Nanobody design against a Flavihumibacter thioredoxin domain

The most distinctive residue of this site is a valine in a target strand, whose backbone pairs directly with the nanobody's CDR1. The target is a thioredoxin domain-containing protein from Flavihumibacter, possibly just one domain of it. All the structures and binding outcomes here come from computation, and none has been measured.

Target sequence: MKKLLFACILAGGLLPACDNSMKPRTSNSFEEMNQKNKLAGSALPSLQLVTIKNEAFDLASLKGKKVLVNLWASWCPPCLEEMPSLDRLYATMDTNKATIVLLNVDKDRKKGVEFALKNGIQSPVYFAEESLPSLFDVSGLPTSFIFNEKGELVDRLEGARDYNAPAYHEFFQ

Starting nanobody: EVQLVESGGGLVQAGGSLRLSCVASGISINVGIMAWYRQPPGNERDWVATIARSDTNYADSVKGRFTVSRDNAKNTLYLQMNSLEPEDTATYYCWDSRSDIWGQGTLVTVSS

This is the structural model for those sequences.
Amino acid sequence: MKKLLFACILAGGLLPACDNSMKPRTSNSFEEMNQKNKLAGSALPSLQLVTIKNEAFDLASLKGKKVLVNLWASWCPPCLEEMPSLDRLYATMDTNKATIVLLNVDKDRKKGVEFALKNGIQSPVYFAEESLPSLFDVSGLPTSFIFNEKGELVDRLEGARDYNAPAYHEFFQ
Amino acid sequence: EVQLVESGGGLVQAGGSLRLSCVASGISINVGIMAWYRQPPGNERDWVATIARSDTNYADSVKGRFTVSRDNAKNTLYLQMNSLEPEDTATYYCWDSRSDIWGQGTLVTVSS
Repeated sequence: MKKLLFACILAGGLLPACDNSMKPRTSNSFEEMNQKNKLAGSALPSLQLVTIKNEAFDLASLKGKKVLVNLWASWCPPCLEEMPSLDRLYATMDTNKATIVLLNVDKDRKKGVEFALKNGIQSPVYFAEESLPSLFDVSGLPTSFIFNEKGELVDRLEGARDYNAPAYHEFFQ
Repeated sequence: EVQLVESGGGLVQAGGSLRLSCVASGISINVGIMAWYRQPPGNERDWVATIARSDTNYADSVKGRFTVSRDNAKNTLYLQMNSLEPEDTATYYCWDSRSDIWGQGTLVTVSS
């Protein structure tokens, strides 16, 4: 009644109909916004995993912790090159607050198991019991995904790198 | 193709404030771990602050005085530095995890 009409008049009497000025620009801003929202909306997915001992584990059960998921294969030299730094990062984690998930993607799981046992990998190694979610459909290895304790994606890292760098330690502490 | 450009450094008296900017191009800063480092004259580069989404962490020497933040619309990382001390004199660098590159740095000089 008077209050609604008064509000429309105060806003130039055009607010409901003329306030279409809030529409996105005619440029690619709508596509950029959708892409930005998709990246910001990425979350730690449900994924049925098993340990080397075939103990069942759901990746989503790690919500509440900061998680680094590393996709690797035994035949991938850059994957193997970065593993000592992942183990150094893991060694400083409080496992109540943070963990690393070394997700092996060898087509022949025996090769991944054999490699992990032979090389004394210290970070937890897992294997998928189902198809990987689309978030983990990567074009190359290694690729890492970092999630905060809310399960939100905070980083996607392509290629080998030094995970022993201070910024990673400080994030996972 | 990724570039990081720091700015906002200068001469400031002790107790003063400065805001540093790091403009990123070739990547979006809305996802990614980013950090500020500083190199005091004649010393090694030291970690200052880290930001990942809403999570922030600070070196003990700057806690309570410095605030890291970002403006996703401007693709810019900020370091607000308050209560500056002569010990904060350094070249300040921003760093991005995805590209693993550094900017060129911006010099901050704090005079007594």

Numbering runs sequentially along each chain, without an antibody scheme. The valine is target V154, and its strand continues through D155, R156 and L157. On one side lie the target's L39 and A40, and on the other a helix carrying P166, A167, Y168, E170 and F171. Each candidate is made from the best design so far and compared with it, and mutations always refer to the binder.

1. A52Y replaces a CDR2 alanine that rests against target V154 and F171. The candidate ranks far lower, and the starting design stays. No reliable bound arrangement emerges, so I can only infer that a tyrosine ring is too large for the space beside those two residues.

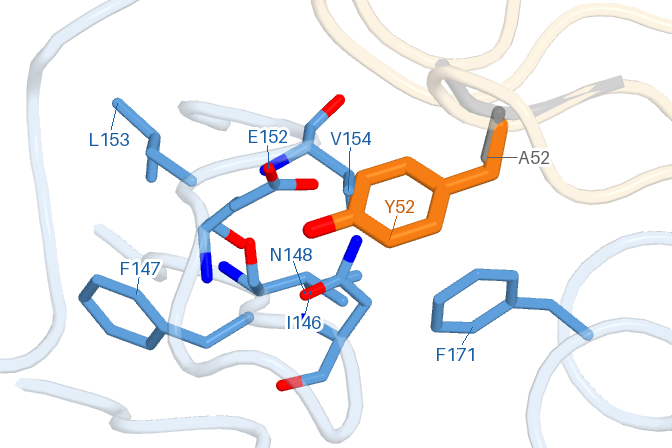
A52Y laid onto the earlier pose near target V154 and F171, with the old side chain gray, the new one orange and target residues blue. Each close-up shows one of several predicted models, with close polar atoms joined by dashes; the text follows the consensus of the predictions, so the two can differ.

2. V31F changes a CDR1 valine whose only partner is target L39. The modelled interaction gets stronger, and this becomes the best design so far. The phenylalanine keeps L39 and also reaches target A40, L153, V154, D155 and R156, while binder R98 gains a backbone hydrogen bond to target R161. The ring probably covers a largely nonpolar patch that valine is too short to span.

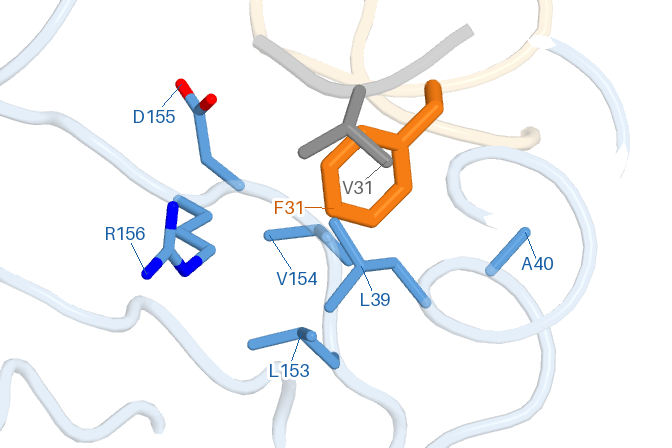
V31F among target L39, A40 and L153 through R156.

3. G32T adds a side chain to the CDR1 glycine that forms a backbone-to-backbone hydrogen bond with target V154. It is expected to hurt badly and is dropped. The threonine only grazes V154 and D155, the hydrogen bond is gone, and binder F31 loses target L39, L153 and V154. The backbones apparently come too close here to admit a branched side chain.

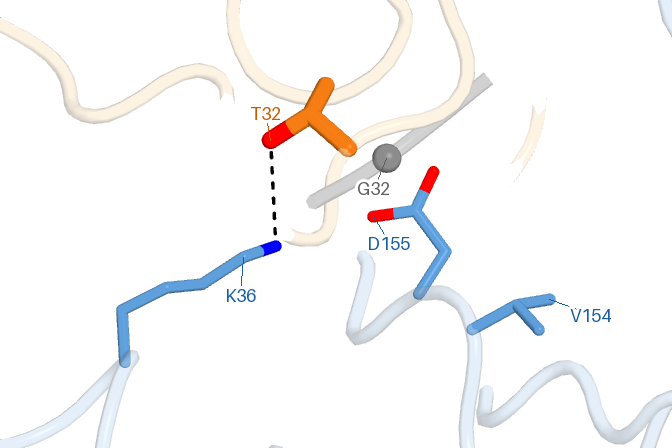
G32T beside target K36, V154 and D155.

4. F31T/G32I alters both the ring lying between target L39 and the strand and the glycine bonded to V154. This pair ranks much worse, with no dependable pose, and is set aside. The effects cannot be separated, though losing the ring and crowding the backbone pairing are both plausible causes.

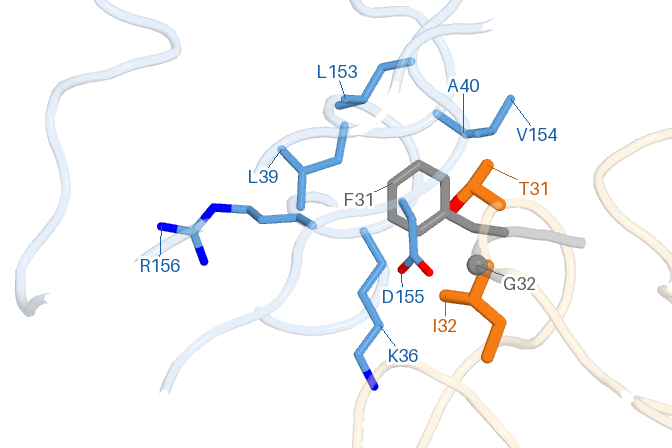
F31T/G32I laid onto the earlier pose, near target L39, A40 and L153 through R156.

5. R53K swaps a CDR2 arginine that hydrogen-bonds to the backbone of target A40 and L153, lies against E152 and V154, and forms a salt bridge with E152. The mutation is predicted to be harmless but no improvement, so arginine stays. Lysine retains the A40 bond and the packing, without the L153 bond or the salt bridge. Those two interactions seem dispensable, at least with a long, positive side chain in place.

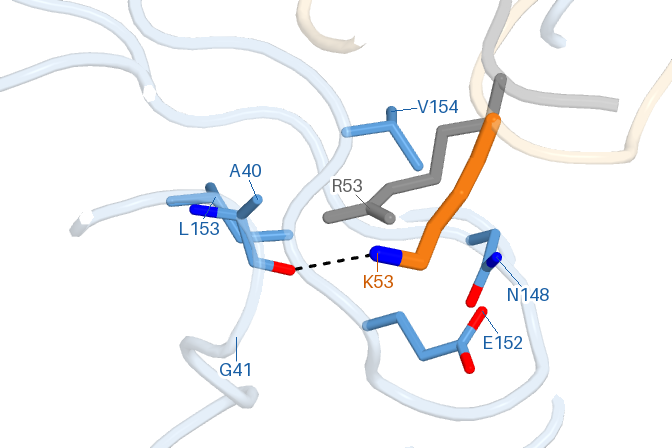
R53K near target A40, E152, L153 and V154.

6. R53Y/W95R replaces that same arginine along with the CDR3 tryptophan that sits against target A167 and Y168. The modelled interaction gets much weaker, and neither mutation is kept. The binder finds no convincing placement. Putting a charge where the tryptophan covers the helix could be costly, as could a rigid ring at 53, but the pair does not tell us which.

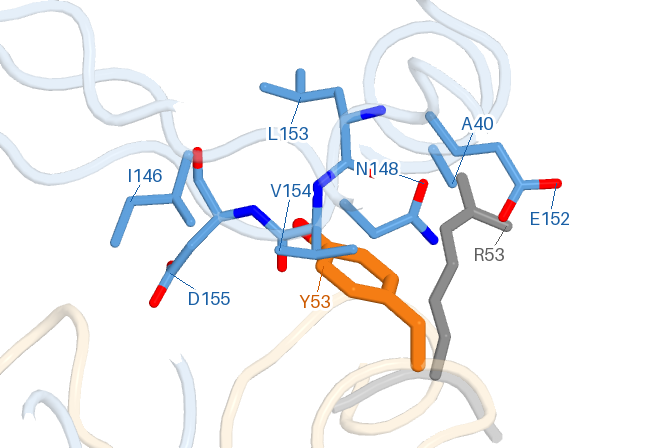
R53Y, from the R53Y/W95R candidate, laid onto the earlier pose near target A40, E152 and V154.

7. F31Y adds a hydroxyl to the ring that spans target L39, A40 and the strand. It ranks lower, so phenylalanine remains. Tyrosine still touches V154 and D155 and hydrogen-bonds to the R156 backbone, but it leaves L39, A40 and L153, and binder R98 loses its bond to target R161. Satisfying the hydroxyl may draw the ring away from its nonpolar partners.

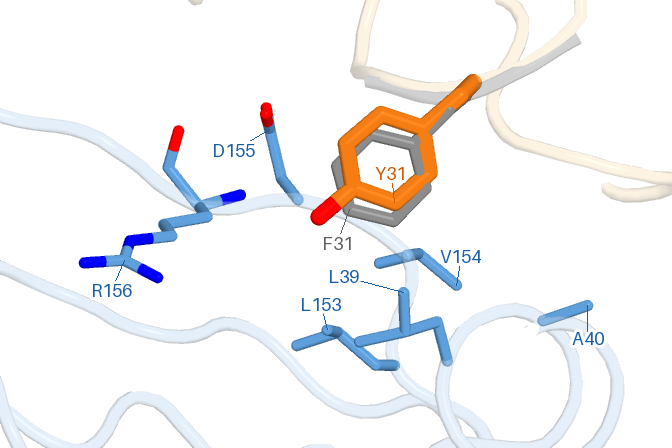
F31Y with target L39, A40 and L153 through R156.

8. R98Y changes the CDR3 arginine whose backbone bonds to target R161. The prediction is that it hurts greatly, and it is discarded. The backbone bond survives and binder F31 picks up target K36, while binder S97 slips off target Y168. These small shifts do not readily explain so large a loss.

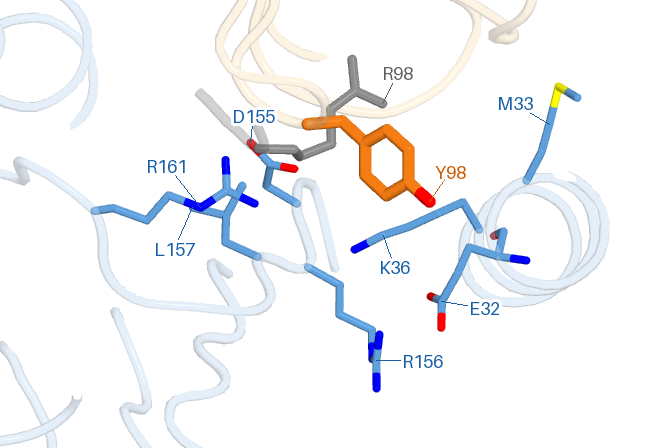
R98Y near target D155, R156, L157 and R161.

9. S97Y/R98D changes that arginine together with its neighbor, a serine that hydrogen-bonds to target D155, bonds through its backbone to R161 and touches Y168. The candidate ranks far worse and is not carried forward. With no trustworthy complex to inspect, I suspect that tyrosine crowds the serine's niche or that the new aspartate is repelled by target D155.

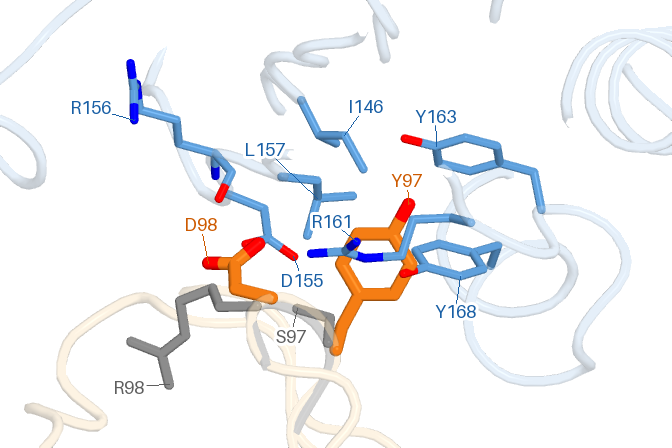
S97Y/R98D laid onto the earlier pose, near target D155, R161 and Y168.

10. R53M replaces the arginine that links to target A40, L153 and E152 with an uncharged chain of similar reach. This is predicted to be very harmful, leaving the binding mode unresolved, and arginine is retained. Given the lysine result, a long side chain here may need a charged tip that can hydrogen-bond to the target backbone.

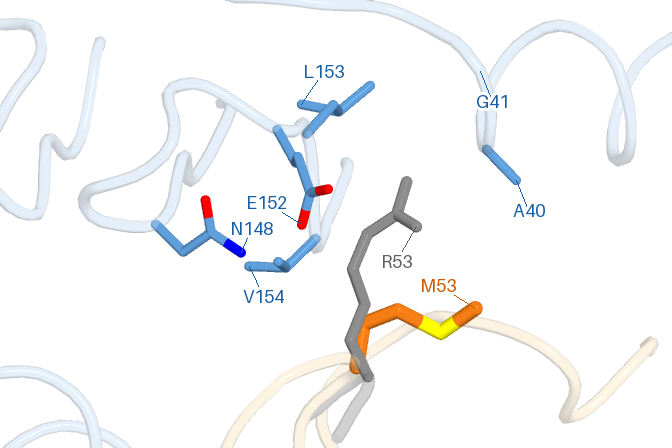
R53M laid onto the earlier pose, near target A40, E152, L153 and V154.

11. F31V/I33L takes the ring off target L39, A40 and the strand, and changes a CDR1 isoleucine that touches D155, Y168 and F171 and bonds through its backbone to D155. The modelled interaction weakens, so both mutations are dropped. Valine again reaches only L39, and binder R98 loses its bond to target R161. Leucine keeps the backbone bond, Y168 and F171, but trades packing against D155 for A167. Undoing V31F could account for the loss by itself.

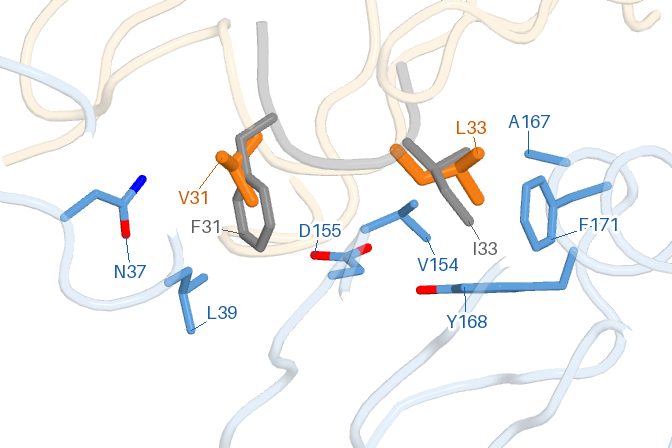
F31V/I33L near target L39, D155, A167, Y168 and F171.

12. G26P/F31L changes a CDR1 glycine with a backbone hydrogen bond to target K36, plus the phenylalanine beside the strand. The ranking is essentially unchanged, and the best design so far stands. Proline makes no lasting contact, while leucine holds target A40, L153 and V154. Binder W47 loses target P166, and R98 loses its R161 bond. Leucine may cover enough of the nonpolar patch, although proline could be masking a cost.

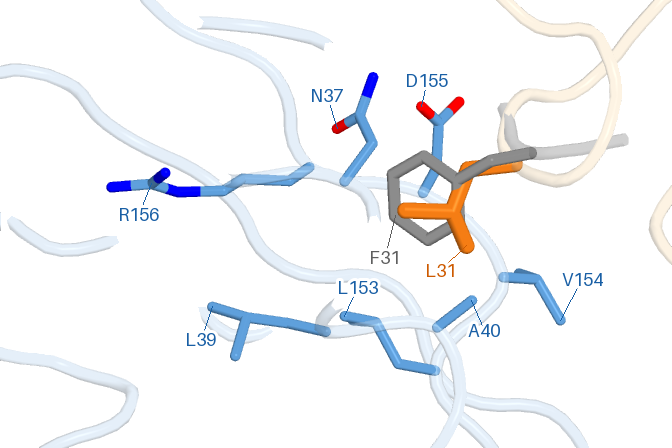
F31L, from the G26P/F31L candidate, near target A40, L153 and V154.

13. N57K lengthens a CDR2 asparagine that touches target E170 and hydrogen-bonds to its backbone. The mutation is expected to help, and it joins V31F in the best design so far. Lysine keeps both E170 contacts and adds a hydrogen bond to the backbone of Q173, the last residue of the target chain. Its reach and its charge near acidic E170 probably outweigh the nearby positive charge of target K66. Binder R98 loses its R161 bond here too, so that bond seems optional.

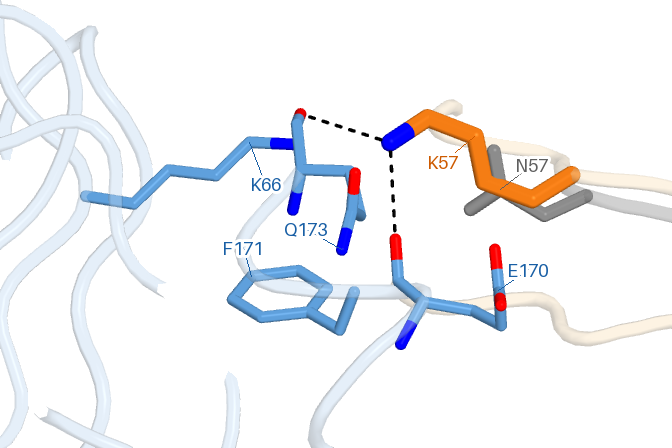
N57K among target K66, E170, F171 and Q173.

14. F31V/R53V puts valines in place of the ring on the L39 patch and the arginine bonded to target A40, L153 and E152. The result ranks much lower and is abandoned. V31 touches only target A40, and V53 only target V154. Both positions lose most of their contacts, and either could contribute to the drop.

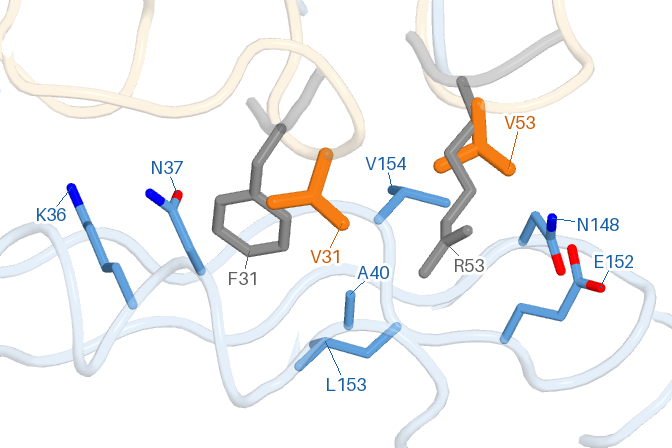
F31V/R53V near target A40, E152, L153 and V154.

15. A52G/R53G removes two CDR2 side chains: the alanine, now touching only target F171, and the arginine with its hydrogen bonds and E152 salt bridge. The modelled interaction becomes stronger, and both glycines are carried forward. G52 just brushes target V154 and F171, and G53 brushes V154, while binder I33 gains target I146 and gives up Y168. The glycines may let the loop relax and I33 settle differently, but neither can be credited alone.

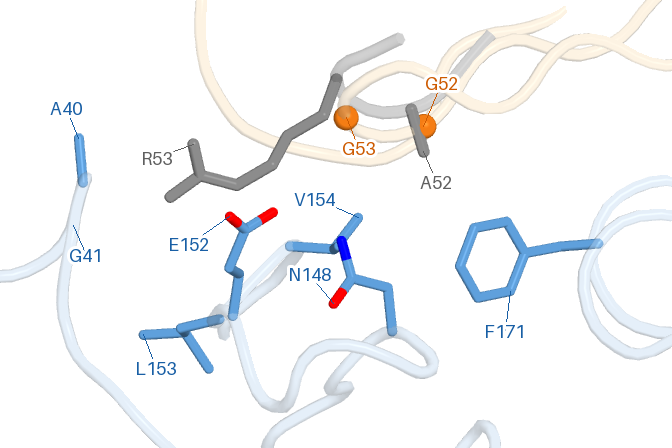
A52G/R53G beside target E152, V154 and F171.

16. R98K changes an arginine that by now only skims target D155, R156, L157 and R161. It is predicted to be harmful, so arginine stays. Lysine makes the same faint contacts and carries the same charge, which leaves the difference unexplained.

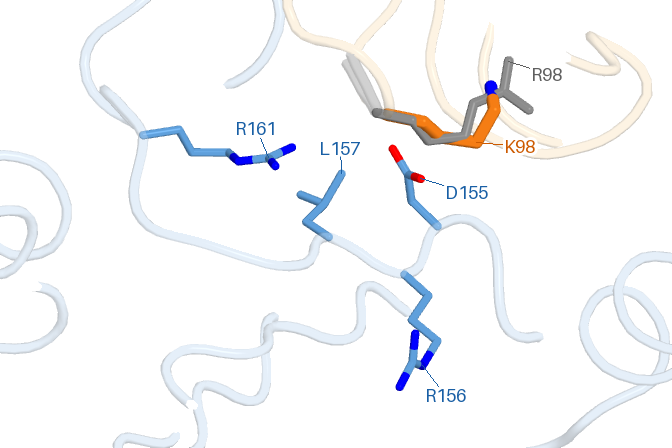
R98K near target D155, R156, L157 and R161, with the old binder laid onto the new pose.

17. K57R replaces the lysine that touches target E170 and bonds to the backbone of E170 and Q173. The two rank about equally, and lysine is kept. Arginine, still close to target K66, holds the Q173 bond and leans on Q173 instead of E170. Either long, positive side chain seems able to serve this end of the helix.

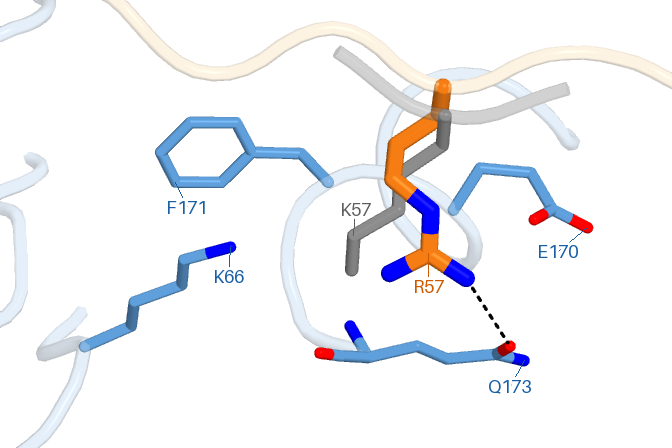
K57R among target K66, E170 and Q173.

18. G53L puts a side chain on the glycine that lightly meets target V154. The candidate ranks worse, and glycine remains. Leucine lies against target E152 and V154, but binder F31 loses target R156. With G52 held constant, this shows that the model prefers glycine at 53, perhaps because leucine adds bulk beside a charged residue without offering a polar partner.

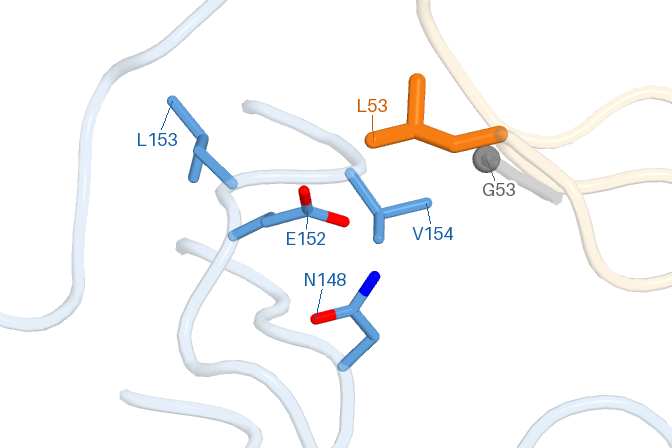
G53L near target E152, L153 and V154.

The best design overall is candidate 15, carrying V31F/A52G/R53G/N57K. It ranks far higher than the start, and its interface is predicted with confidence.

Final nanobody: EVQLVESGGGLVQAGGSLRLSCVASGISINFGIMAWYRQPPGNERDWVATIGGSDTKYADSVKGRFTVSRDNAKNTLYLQMNSLEPEDTATYYCWDSRSDIWGQGTLVTVSS

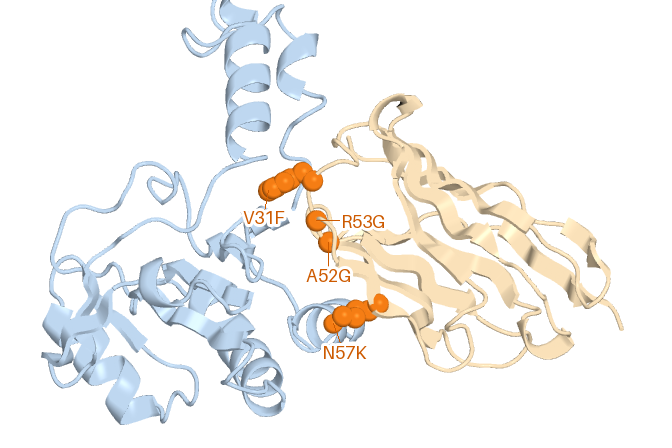
The final complex, with the target pale blue, the binder pale orange and side chains that differ from the start as orange spheres.

The predictions favor a binder whose CDR1 lies tight against the target strand. That means a large nonpolar side chain at 31, with phenylalanine best supported and leucine possibly adequate, then glycine at 32 to pair with target V154. Binder I33 bonds to target D155 and sits against I146 and F171. Binder Y37, W47 and W95 cover the target helix, and S97 ties into target D155 and R161, though none of these, nor I33, is tested alone.

In CDR2, the predictions favor glycines at 52 and 53 together, and lysine or arginine at 57 to reach the backbone at the target's C-terminus. Binder D55 forms a salt bridge with target K66, despite lying near acidic E149. With alanine at 52, arginine and lysine both suit position 53. At 98, arginine is preferred to lysine or tyrosine for reasons that remain unclear. The choices to avoid, on these predictions, are valine or tyrosine at 31, branched side chains at 32, a bulky ring at 52, and methionine or leucine at 53.